Researcher: The target is a mobile element protein from Desulfovibrionaceae: MSKKNDNVSVDEQEVPEKKKIESKYNPSMLRECIFNGMDASAILARMEIKHRQTLKQYVLKLMSDDKTYYEVKGLYLKNSRRPKVNNKLELKIYLKNLDLQGLVVSDGDEFSVLAEDGKIILTKV

The starting design is a 64-residue minibinder: FILAPGNTVLNIKILDDEYGEFTFVLEYDKYDDETFILPFNEKGDAIDDFDFSKNPSILRAVLQ

This is the structural model for those sequences.
């Protein structure tokens, strides 16, 4: 009979703390950070993200969700920024995917190439 | 299981009675010189603050 008080009993102070594992993925804030040209370290601080690898995954997710390529200075993503040698022994490097750290690159620029100590070094001529 | 330059991916799916379904990814990032176990929730979001010490059933499953 007491149908009126069932919700009062159900209002037994649900504790919202049972599952405290939260994603820090905030696409609106991440888009803003990227649009403002913030580097990886600044984004980590702004979004209170502890691990660079976590931020990498959020940028990958954002690119997939938005179907848009985003660049973040200081953040090298495995699937979008890591060049691979093809079956012709060619290595394609897309400079727009790199943190050039102030290097200015223009159409027609040339680079010298040196292989040394397990590295390939490109120096602007 | 082999860690190679660029990454090695280990995907272990775990269903925890308290925390739900998680996927754990093991990766080596040579650019940051770090090895990570990176947990993902059901939505596919990486969890930045996952505390393995508070989730021993999950830690046990990952280590097996």
């Amino acid at each position: 009979m007491s149908k009126k008080n069932d919700n009062v009993s159900v209002d037994e102070q649900e504790v919202p703390e049972k599952k405290k594992i939260e994603s820090k993925y905030n696409p609106s804030m991440l888009r803003e950070c990227i649009f403002n040209g913030m580097d990886a370290s600044a984004i980590l601080a702004r979004m209170e993200i502890k691990h660079r690898q976590t931020l990498k995954q959020y940028v990958l997710k954002l690119m997939s969700d938005d179907k848009t390529y985003y660049e973040v200075k200081g953040l090298y993503l495995k699937n979008s920024r890591r060049p691979k040698v093809n079956n012709k022994l060619e290595l394609k490097i897309y400079l727009k995917n790199l943190d050039l750290q102030g290097l200015v690159v223009s159409d027609g620029d040339e680079f010298s190439v040196l292989a040394e100590d397990g590295k390939i070094i490109l120096t602007k001529v | 299981f082999i860690l190679a330059p660029g990454n090695t991916v280990l995907n272990i799916k775990i269903l925890d009675d308290e925390y739900g379904e998680f996927t754990f990814v093991l990766e080596y990032d040579k650019y940051d010189d770090e090895t990570f176990i990176l947990p993902f929730n059901e939505k596919g979001d990486a969890i930045d603050d996952f505390d393995f010490s508070k989730n021993p059933s999950i830690l046990r499953a990952v280590l097996q």

Where do they meet?

Modeller: The binder's strands lie against a target helix carrying Arg52, Gln53, Lys56 and Gln57. Binder loop residues 45 to 50 reach target Ile21, Ser23, Lys24, Lys50, Tyr58 and Lys61, setting acidic side chains against a lysine-rich surface. Every structure and outcome here is a prediction, with no affinity measurement behind it.

Researcher: The first round makes Asp17Thr, Glu27Gln, Ala46Pro and Asp48Glu in the binder. What happens?

Modeller: The set is predicted to improve binding and becomes the parent, the best design so far, on which further changes are made. Pro46 keeps a backbone hydrogen bond to target Tyr58 and adds packing against Thr54 and Tyr58. Glu48 preserves the salt bridge to target Lys24 and hydrogen bonds to Thr54 and the backbone of Lys50 and His51. Thr17 and Gln27 make no lasting contact. The pose shifts, bringing binder Ile2 against target Gln57 and Leu60, but no single change can take the credit.

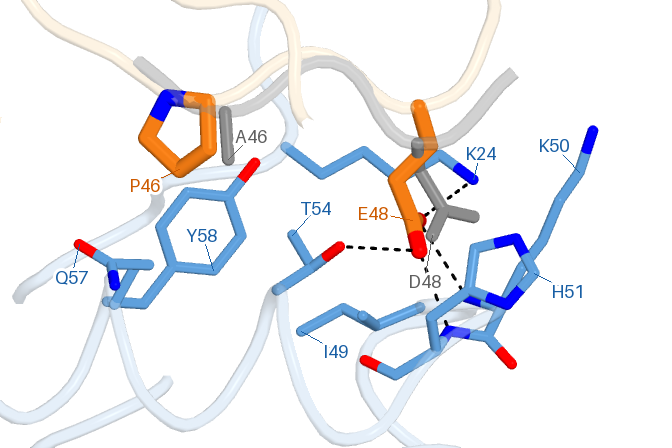
Asp48Glu and Ala46Pro, old side chains gray and new orange, with target Lys24, Lys50, Thr54, Tyr58 and neighbours in blue. Throughout, dashed lines are the polar contacts of just the one model drawn; the description keeps to bonds found in a majority of the models.

Researcher: What about Lys43Glu with Phe50Trp?

Modeller: The modelled interaction gets weaker, so the parent stays. Glu43 gains a salt bridge to target Lys20, and Trp50 rests on target Ile21 as phenylalanine did. However, binder Ile2 and Ala4 lose their hold on the helix, which may outweigh the gains.

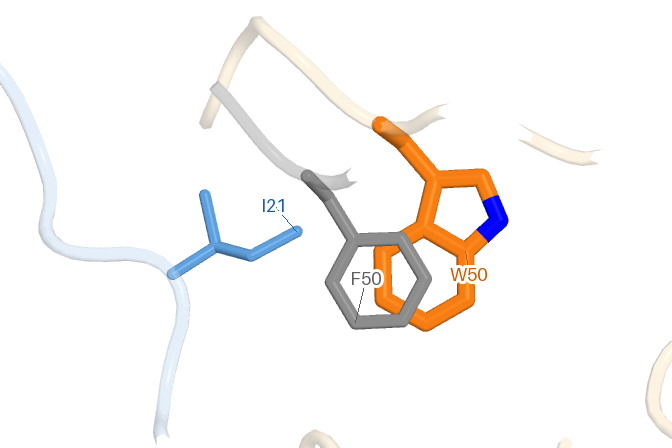
Phe50Trp beside target Ile21.

Researcher: And Glu18Gln alone?

Modeller: It is predicted to impair binding severely, leaving no reliable pose. Glu18 only grazes target Lys18 and Lys19, so direct contacts hardly explain this. Since glutamine is similar in size but neutral, longer-range attraction to the lysines may matter.

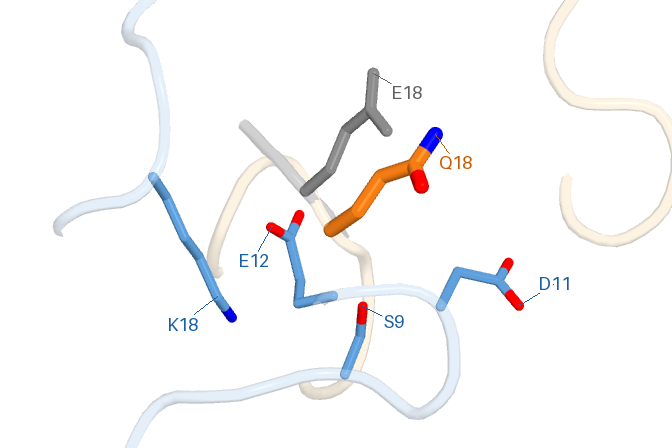
Glu18Gln on the parent's pose, with target Ser9, Asp11, Glu12 and Lys18.

Researcher: How do Tyr31Lys and Lys43Met fare?

Modeller: Predicted binding is far weaker, and the binder cannot be placed with confidence. In the parent, Tyr31 merely brushes the target around Leu77, as Lys43 does at target Lys61. Such faint contacts leave the cause unclear.

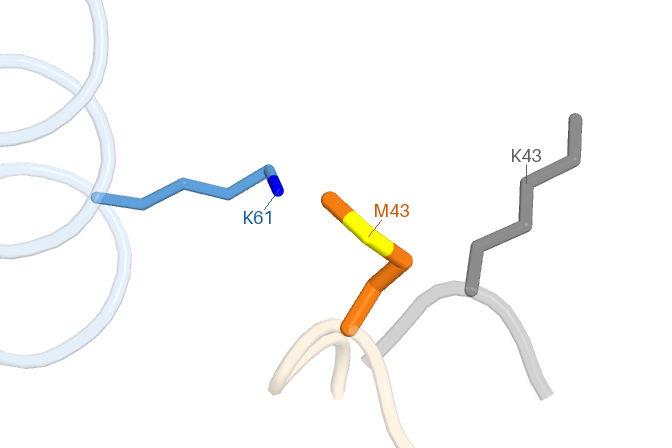
Lys43Met on the parent's pose, near target Lys61.

Researcher: What comes of Ile2Ala, Phe36Ile, Phe40Ser and Asp49Leu?

Modeller: The modelled interaction gets much weaker, with no dependable structure. Ile2, Phe36 and Phe40 cover target Leu60, Gln53 and Gln57 respectively, while Asp49 pairs with target Lys50. Smaller side chains and the missing charge could each contribute.

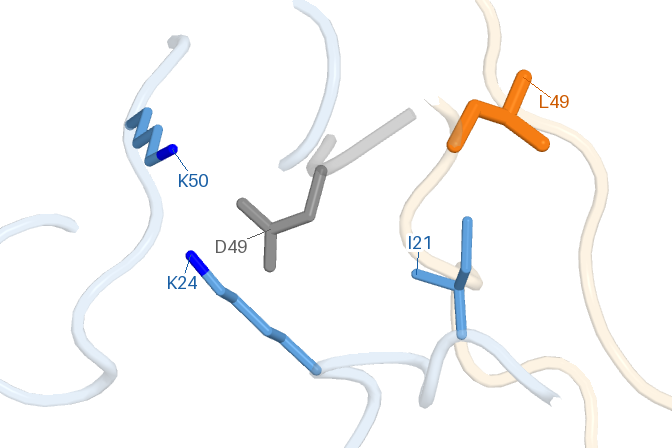
Asp49Leu on the parent's pose, with target Ile21, Lys24 and Lys50.

Researcher: And Ile2Met, Thr17Ser and Lys43Asn?

Modeller: Together they are predicted to impair binding greatly, and the pose becomes uncertain. Of the replaced residues, only Ile2 has a steady hold, at target Gln57 and Leu60, but that does not establish which change is responsible.

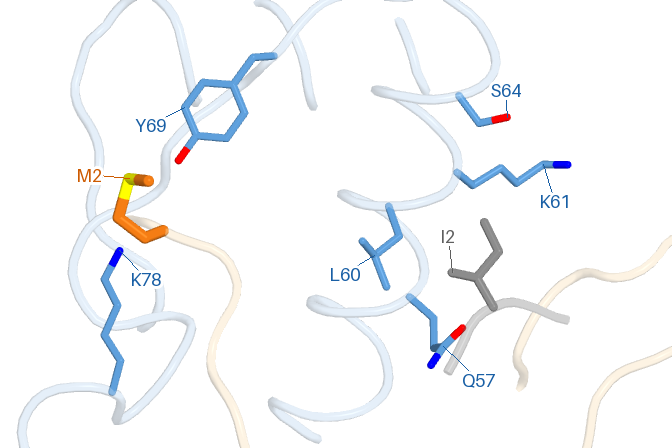
Ile2Met on the parent's pose, near target Gln57, Leu60, Lys61 and Ser64.

Researcher: What do Tyr19Ser, Asp32Pro and Phe50Tyr do?

Modeller: They make the computed interaction far weaker, without a trustworthy pose. Tyr19 and Phe50 both lie against target Ile21 in the parent, so serine may uncover that hydrophobic side chain. Asp32 makes only light contact, though proline removes its charge and could distort the loop.

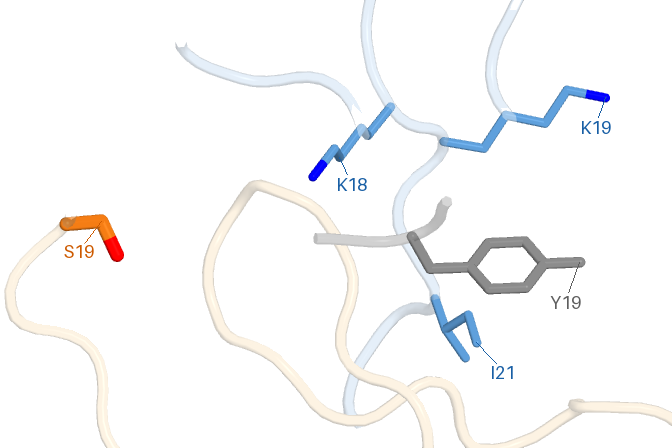
Tyr19Ser on the parent's pose, with target Lys18, Lys19 and Ile21.

Researcher: How does the round with Glu18Asn, Phe22Tyr and Ile47Val go?

Modeller: It is predicted to impair binding, so the first round's design remains the parent. Tyr22 gains a hydrogen bond to the backbone of target Ile21, Val47 retains packing against target Ile21 and Ser23, and Asn18 stays peripheral. The cost may lie in the lost charge, or in a shifted pose that detaches binder Ile2 and Ala4.

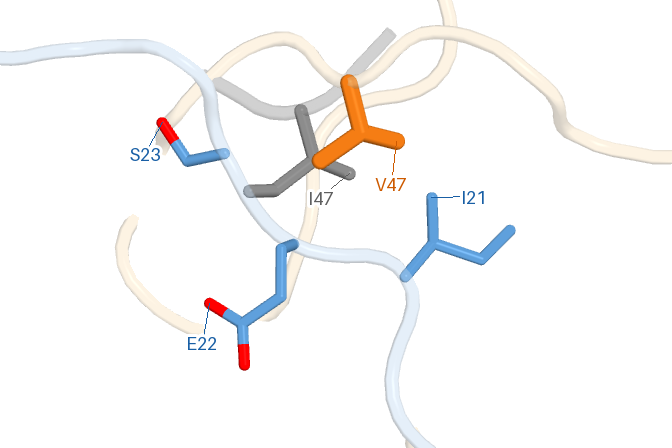
Ile47Val beside target Ile21, Glu22 and Ser23.

Researcher: What about Ile2Met, Ile12Gln and Phe40Tyr?

Modeller: The modelled interaction gets stronger, and all three carry forward. Met2 gives up the backbone hydrogen bond to target Gln57, but its longer, flexible side chain lies along Leu60, Lys61 and Ser64. Tyr40 adds a hydrogen bond to target Gln57, while Gln12 has no steady partner. Ile2Met also appeared in a rejected set, which shows how little a group's outcome says about each member.

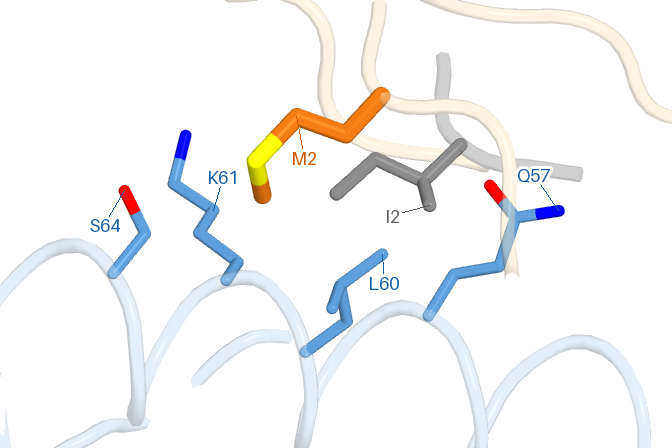
Ile2Met with target Gln57, Leu60, Lys61 and Ser64.

Researcher: And Tyr31Phe by itself?

Modeller: Removing that hydroxyl is predicted to impair binding. Tyr31 has no stable contact in the parent, whereas Phe31 settles against target Tyr76 and Asn79. The added packing does not explain the outcome, and tyrosine stays.

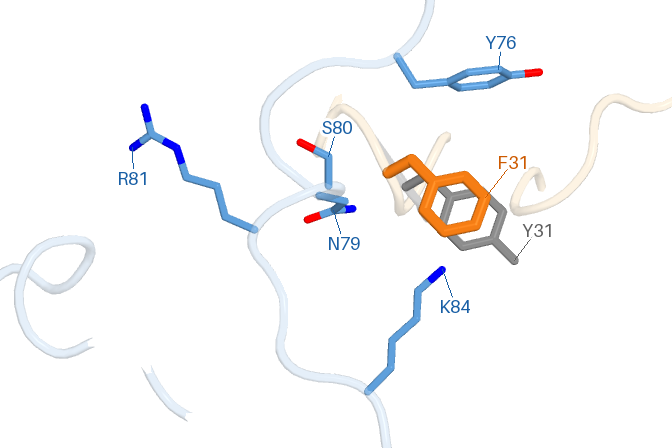
Tyr31Phe with target Tyr76, Asn79 and nearby residues.

Researcher: What follows from Asp29Glu, Lys30Asn, Glu34Asn and Leu38Ser?

Modeller: The computed interaction gets much weaker, and no convincing pose emerges. In the parent, Asp29 and Glu34 hydrogen-bond to target Gln53, Asp29 also pairs with target Lys56, and Leu38 covers target Gln57. Lys30 has no regular partner. Altering reach, charge and bulk together probably spoils the fit to the helix.

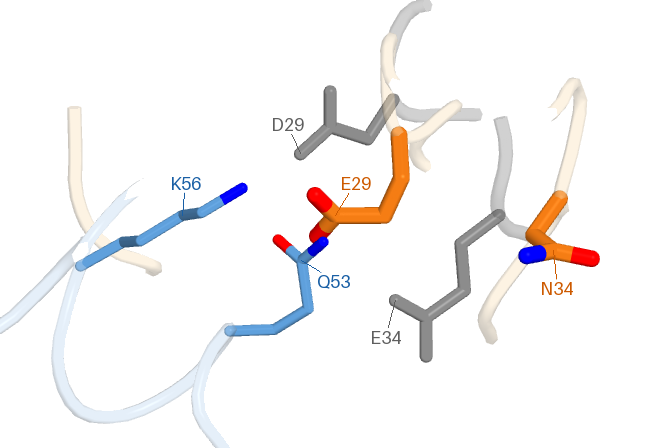
Asp29Glu and Glu34Asn on the parent's pose, with target Gln53 and Lys56.

Researcher: And Tyr31Asp, Leu38Arg and Pro46Ala?

Modeller: These are predicted to impair binding sharply, leaving the placement unresolved. Tyr31 has no steady contact to lose, while Pro46 sits against target Thr54 and Tyr58. Arginine replaces the leucine on target Gln57 with a positive charge near a basic surface, a plausible but unisolated cause.

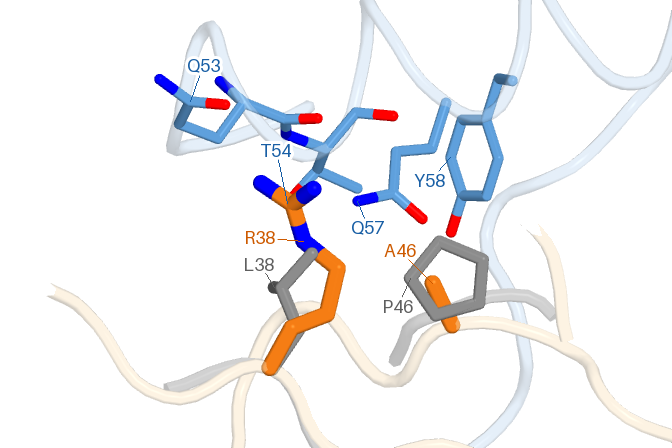
Pro46Ala and Leu38Arg on the parent's pose, with target Gln53, Thr54, Gln57 and Tyr58.

Researcher: What does Pro46Ala do alone?

Modeller: It is predicted to improve binding and enters the parent. Ala46 keeps the backbone hydrogen bond to target Tyr58 and leans on Gln57 instead of Thr54 and Tyr58, while binder Asp45 regains target Tyr25. Proline may therefore have been a passenger in the first round, and the preceding loss probably involves Tyr31Asp or Leu38Arg.

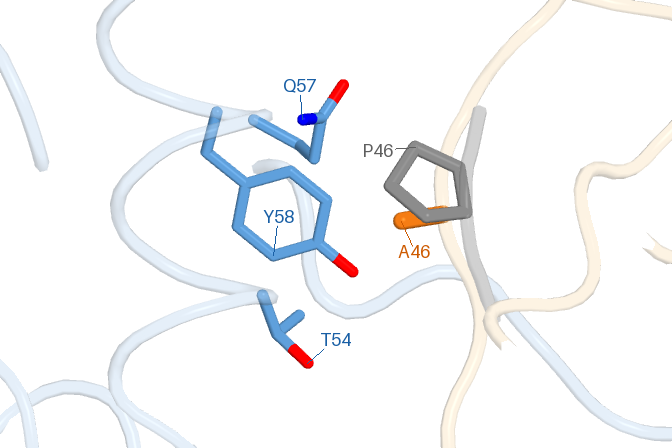
Pro46Ala beside target Thr54, Gln57 and Tyr58.

Researcher: How about Tyr40Glu?

Modeller: Predicted binding is essentially unchanged, so the parent keeps tyrosine. Glu40 only skims target Gln57, losing the hydrogen bond and packing. Binder Ala4 and Pro5 gain contacts as Asp32 loses some, so rearrangement may compensate for the missing ring.

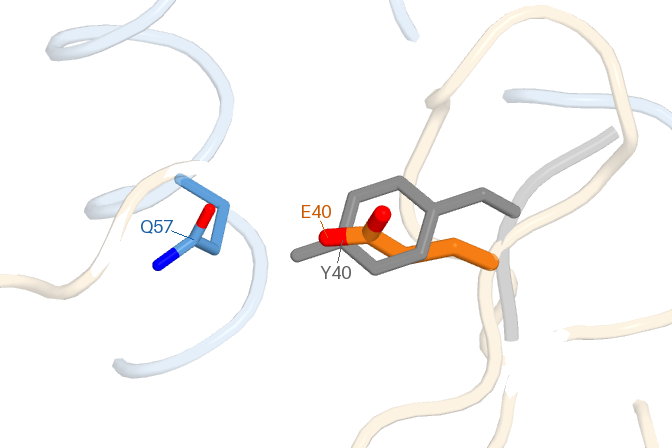
Tyr40Glu beside target Gln57.

Researcher: And Glu48Phe with Asp49Ser?

Modeller: The modelled interaction becomes far weaker, with no credible pose. Both acids form salt bridges to target Lys24, and Asp49 also pairs with Lys50. Glu48 additionally hydrogen-bonds to target Thr54 and the backbone of Lys50 and His51. Phenylalanine cannot make those bonds and serine is uncharged, so loss of this network is the likely cause.

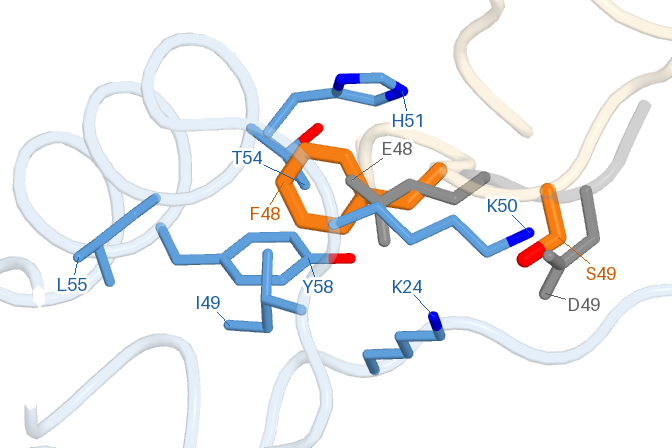
Glu48Phe and Asp49Ser on the parent's pose, near target Lys24, Lys50, His51 and Thr54.

Researcher: What happens with Asp32Glu and Tyr40Phe?

Modeller: The pair is predicted to improve binding and is kept. The longer Glu32 forms a salt bridge with target Arg52, replacing aspartate's contacts with Gln53, Lys56 and Leu77. Phe40 still covers target Gln57 without the hydrogen bond, suggesting that the hydroxyl is dispensable. Either change could supply the gain.

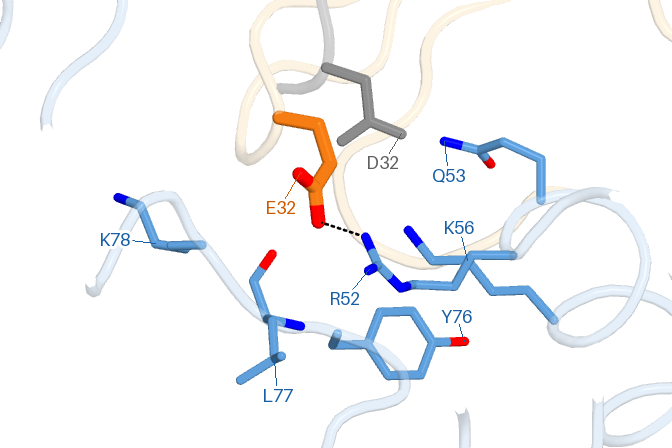
Asp32Glu among target Arg52, Gln53, Lys56 and Leu77.

Researcher: And Met2Ala, Glu18Met, Thr35Gln and Phe40Thr?

Modeller: The computed interaction gets weaker, and the set is dropped. Ala2 retains target Gln57 and Leu60 but loses Ser64, and Thr40 no longer holds Gln57 as the pose shifts. Met18 remains marginal and Gln35 has no steady contact. Reduced packing and the lost negative charge are both possible causes.

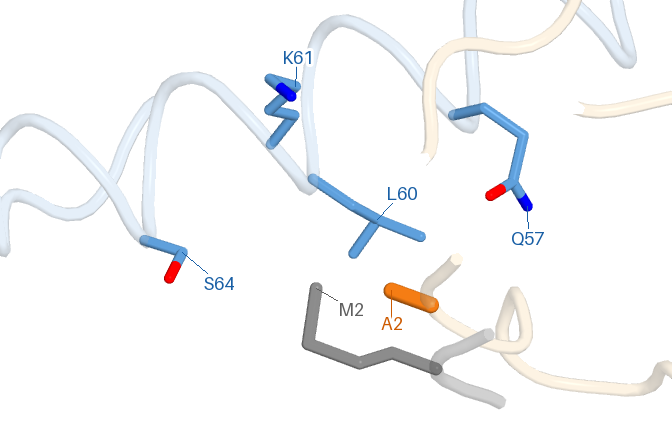
Met2Ala with target Gln57, Leu60, Lys61 and Ser64.

Researcher: What about Phe1Ile with Thr17Ser?

Modeller: The modelled interaction gets stronger, making this the parent. Ile1 loses phenylalanine's faint touch on target Gln57, and Ser17 brushes target Lys18 as threonine did. The benefit seems indirect: the pose shifts, binder Met2 reaches target Lys61, and binder Phe22 and Asp49 close onto target Ile21.

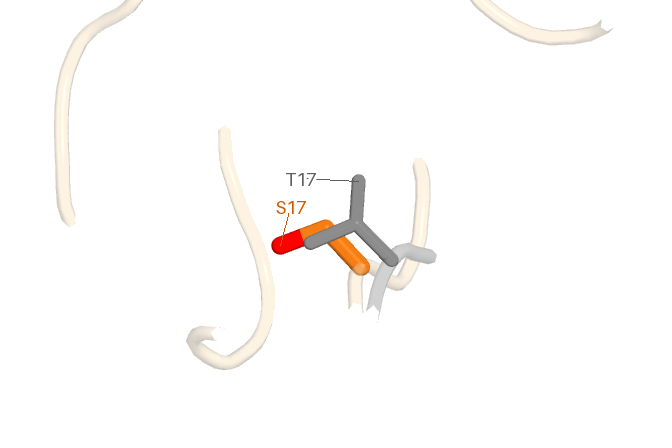
Thr17Ser, with no target residue close enough to draw.

Researcher: And Ala46Ile?

Modeller: It is predicted to impair binding, so alanine stays. Ile46 keeps the contacts with target Gln57 and Tyr58, but the pose moves, and binder Phe22, Phe40 and Lys43 lose their contacts with target Ile21, Gln57 and Lys61 respectively. The branched side chain may be too bulky here.

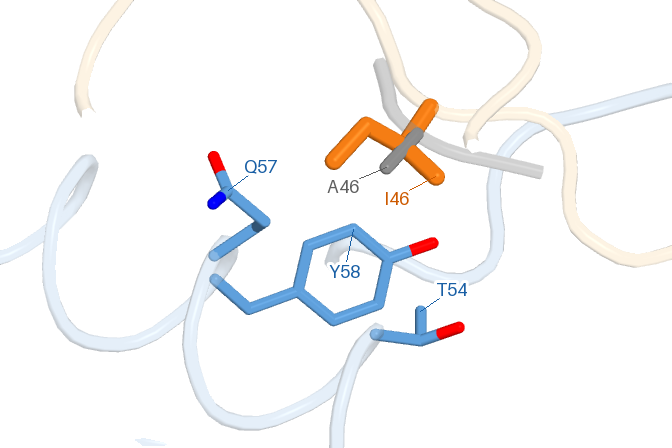
Ala46Ile beside target Thr54, Gln57 and Tyr58.

Researcher: Which design comes out best overall?

Modeller: The one carrying Phe1Ile, Ile2Met, Ile12Gln, Asp17Ser, Glu27Gln, Asp32Glu and Asp48Glu. Its predicted binding is far stronger than the start's, and its interface is modelled with confidence.

Its sequence is: IMLAPGNTVLNQKILDSEYGEFTFVLQYDKYEDETFILPFNEKGDAIEDFDFSKNPSILRAVLQ

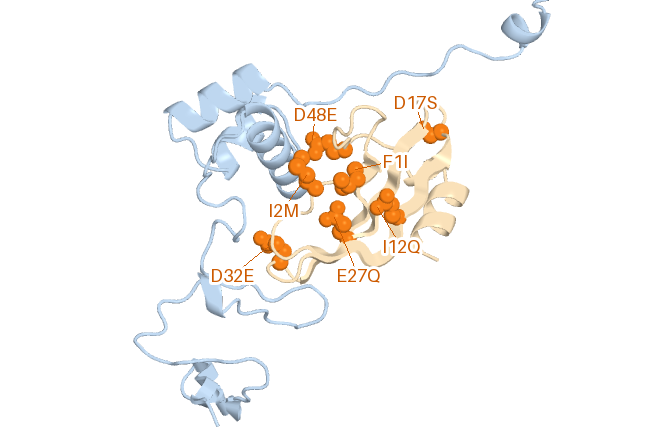
The final complex, target pale blue and binder pale orange, with side chains that differ from the start as orange spheres.

Researcher: What does this target want from a binder?

Modeller: The predictions favor acids facing its basic residues. Binder Asp45, Glu48 and Asp49 pair with target Lys61, Lys24 and Lys50 respectively, with Glu48 also bonding to the target's backbone. Binder Glu18, Asp29 and Glu32 meet target Lys19, Lys56 and Arg52. Among these, only Glu18 is supported by a change made alone.

They also favor nonpolar cover: binder Tyr19, Phe22 and Ile47 around target Ile21, Phe36 and Leu38 over target Gln53 and Gln57, and Met2 along target Leu60, Lys61 and Ser64. Binder position 46 does best with a small alanine, while position 40 is more forgiving.

The changes to avoid, by these predictions, are neutralizing the acids, enlarging Ala46, removing the hydroxyl of Tyr31, and shrinking several packing residues at once. A new local contact is no guarantee of stronger modelled binding, especially when contacts elsewhere are lost.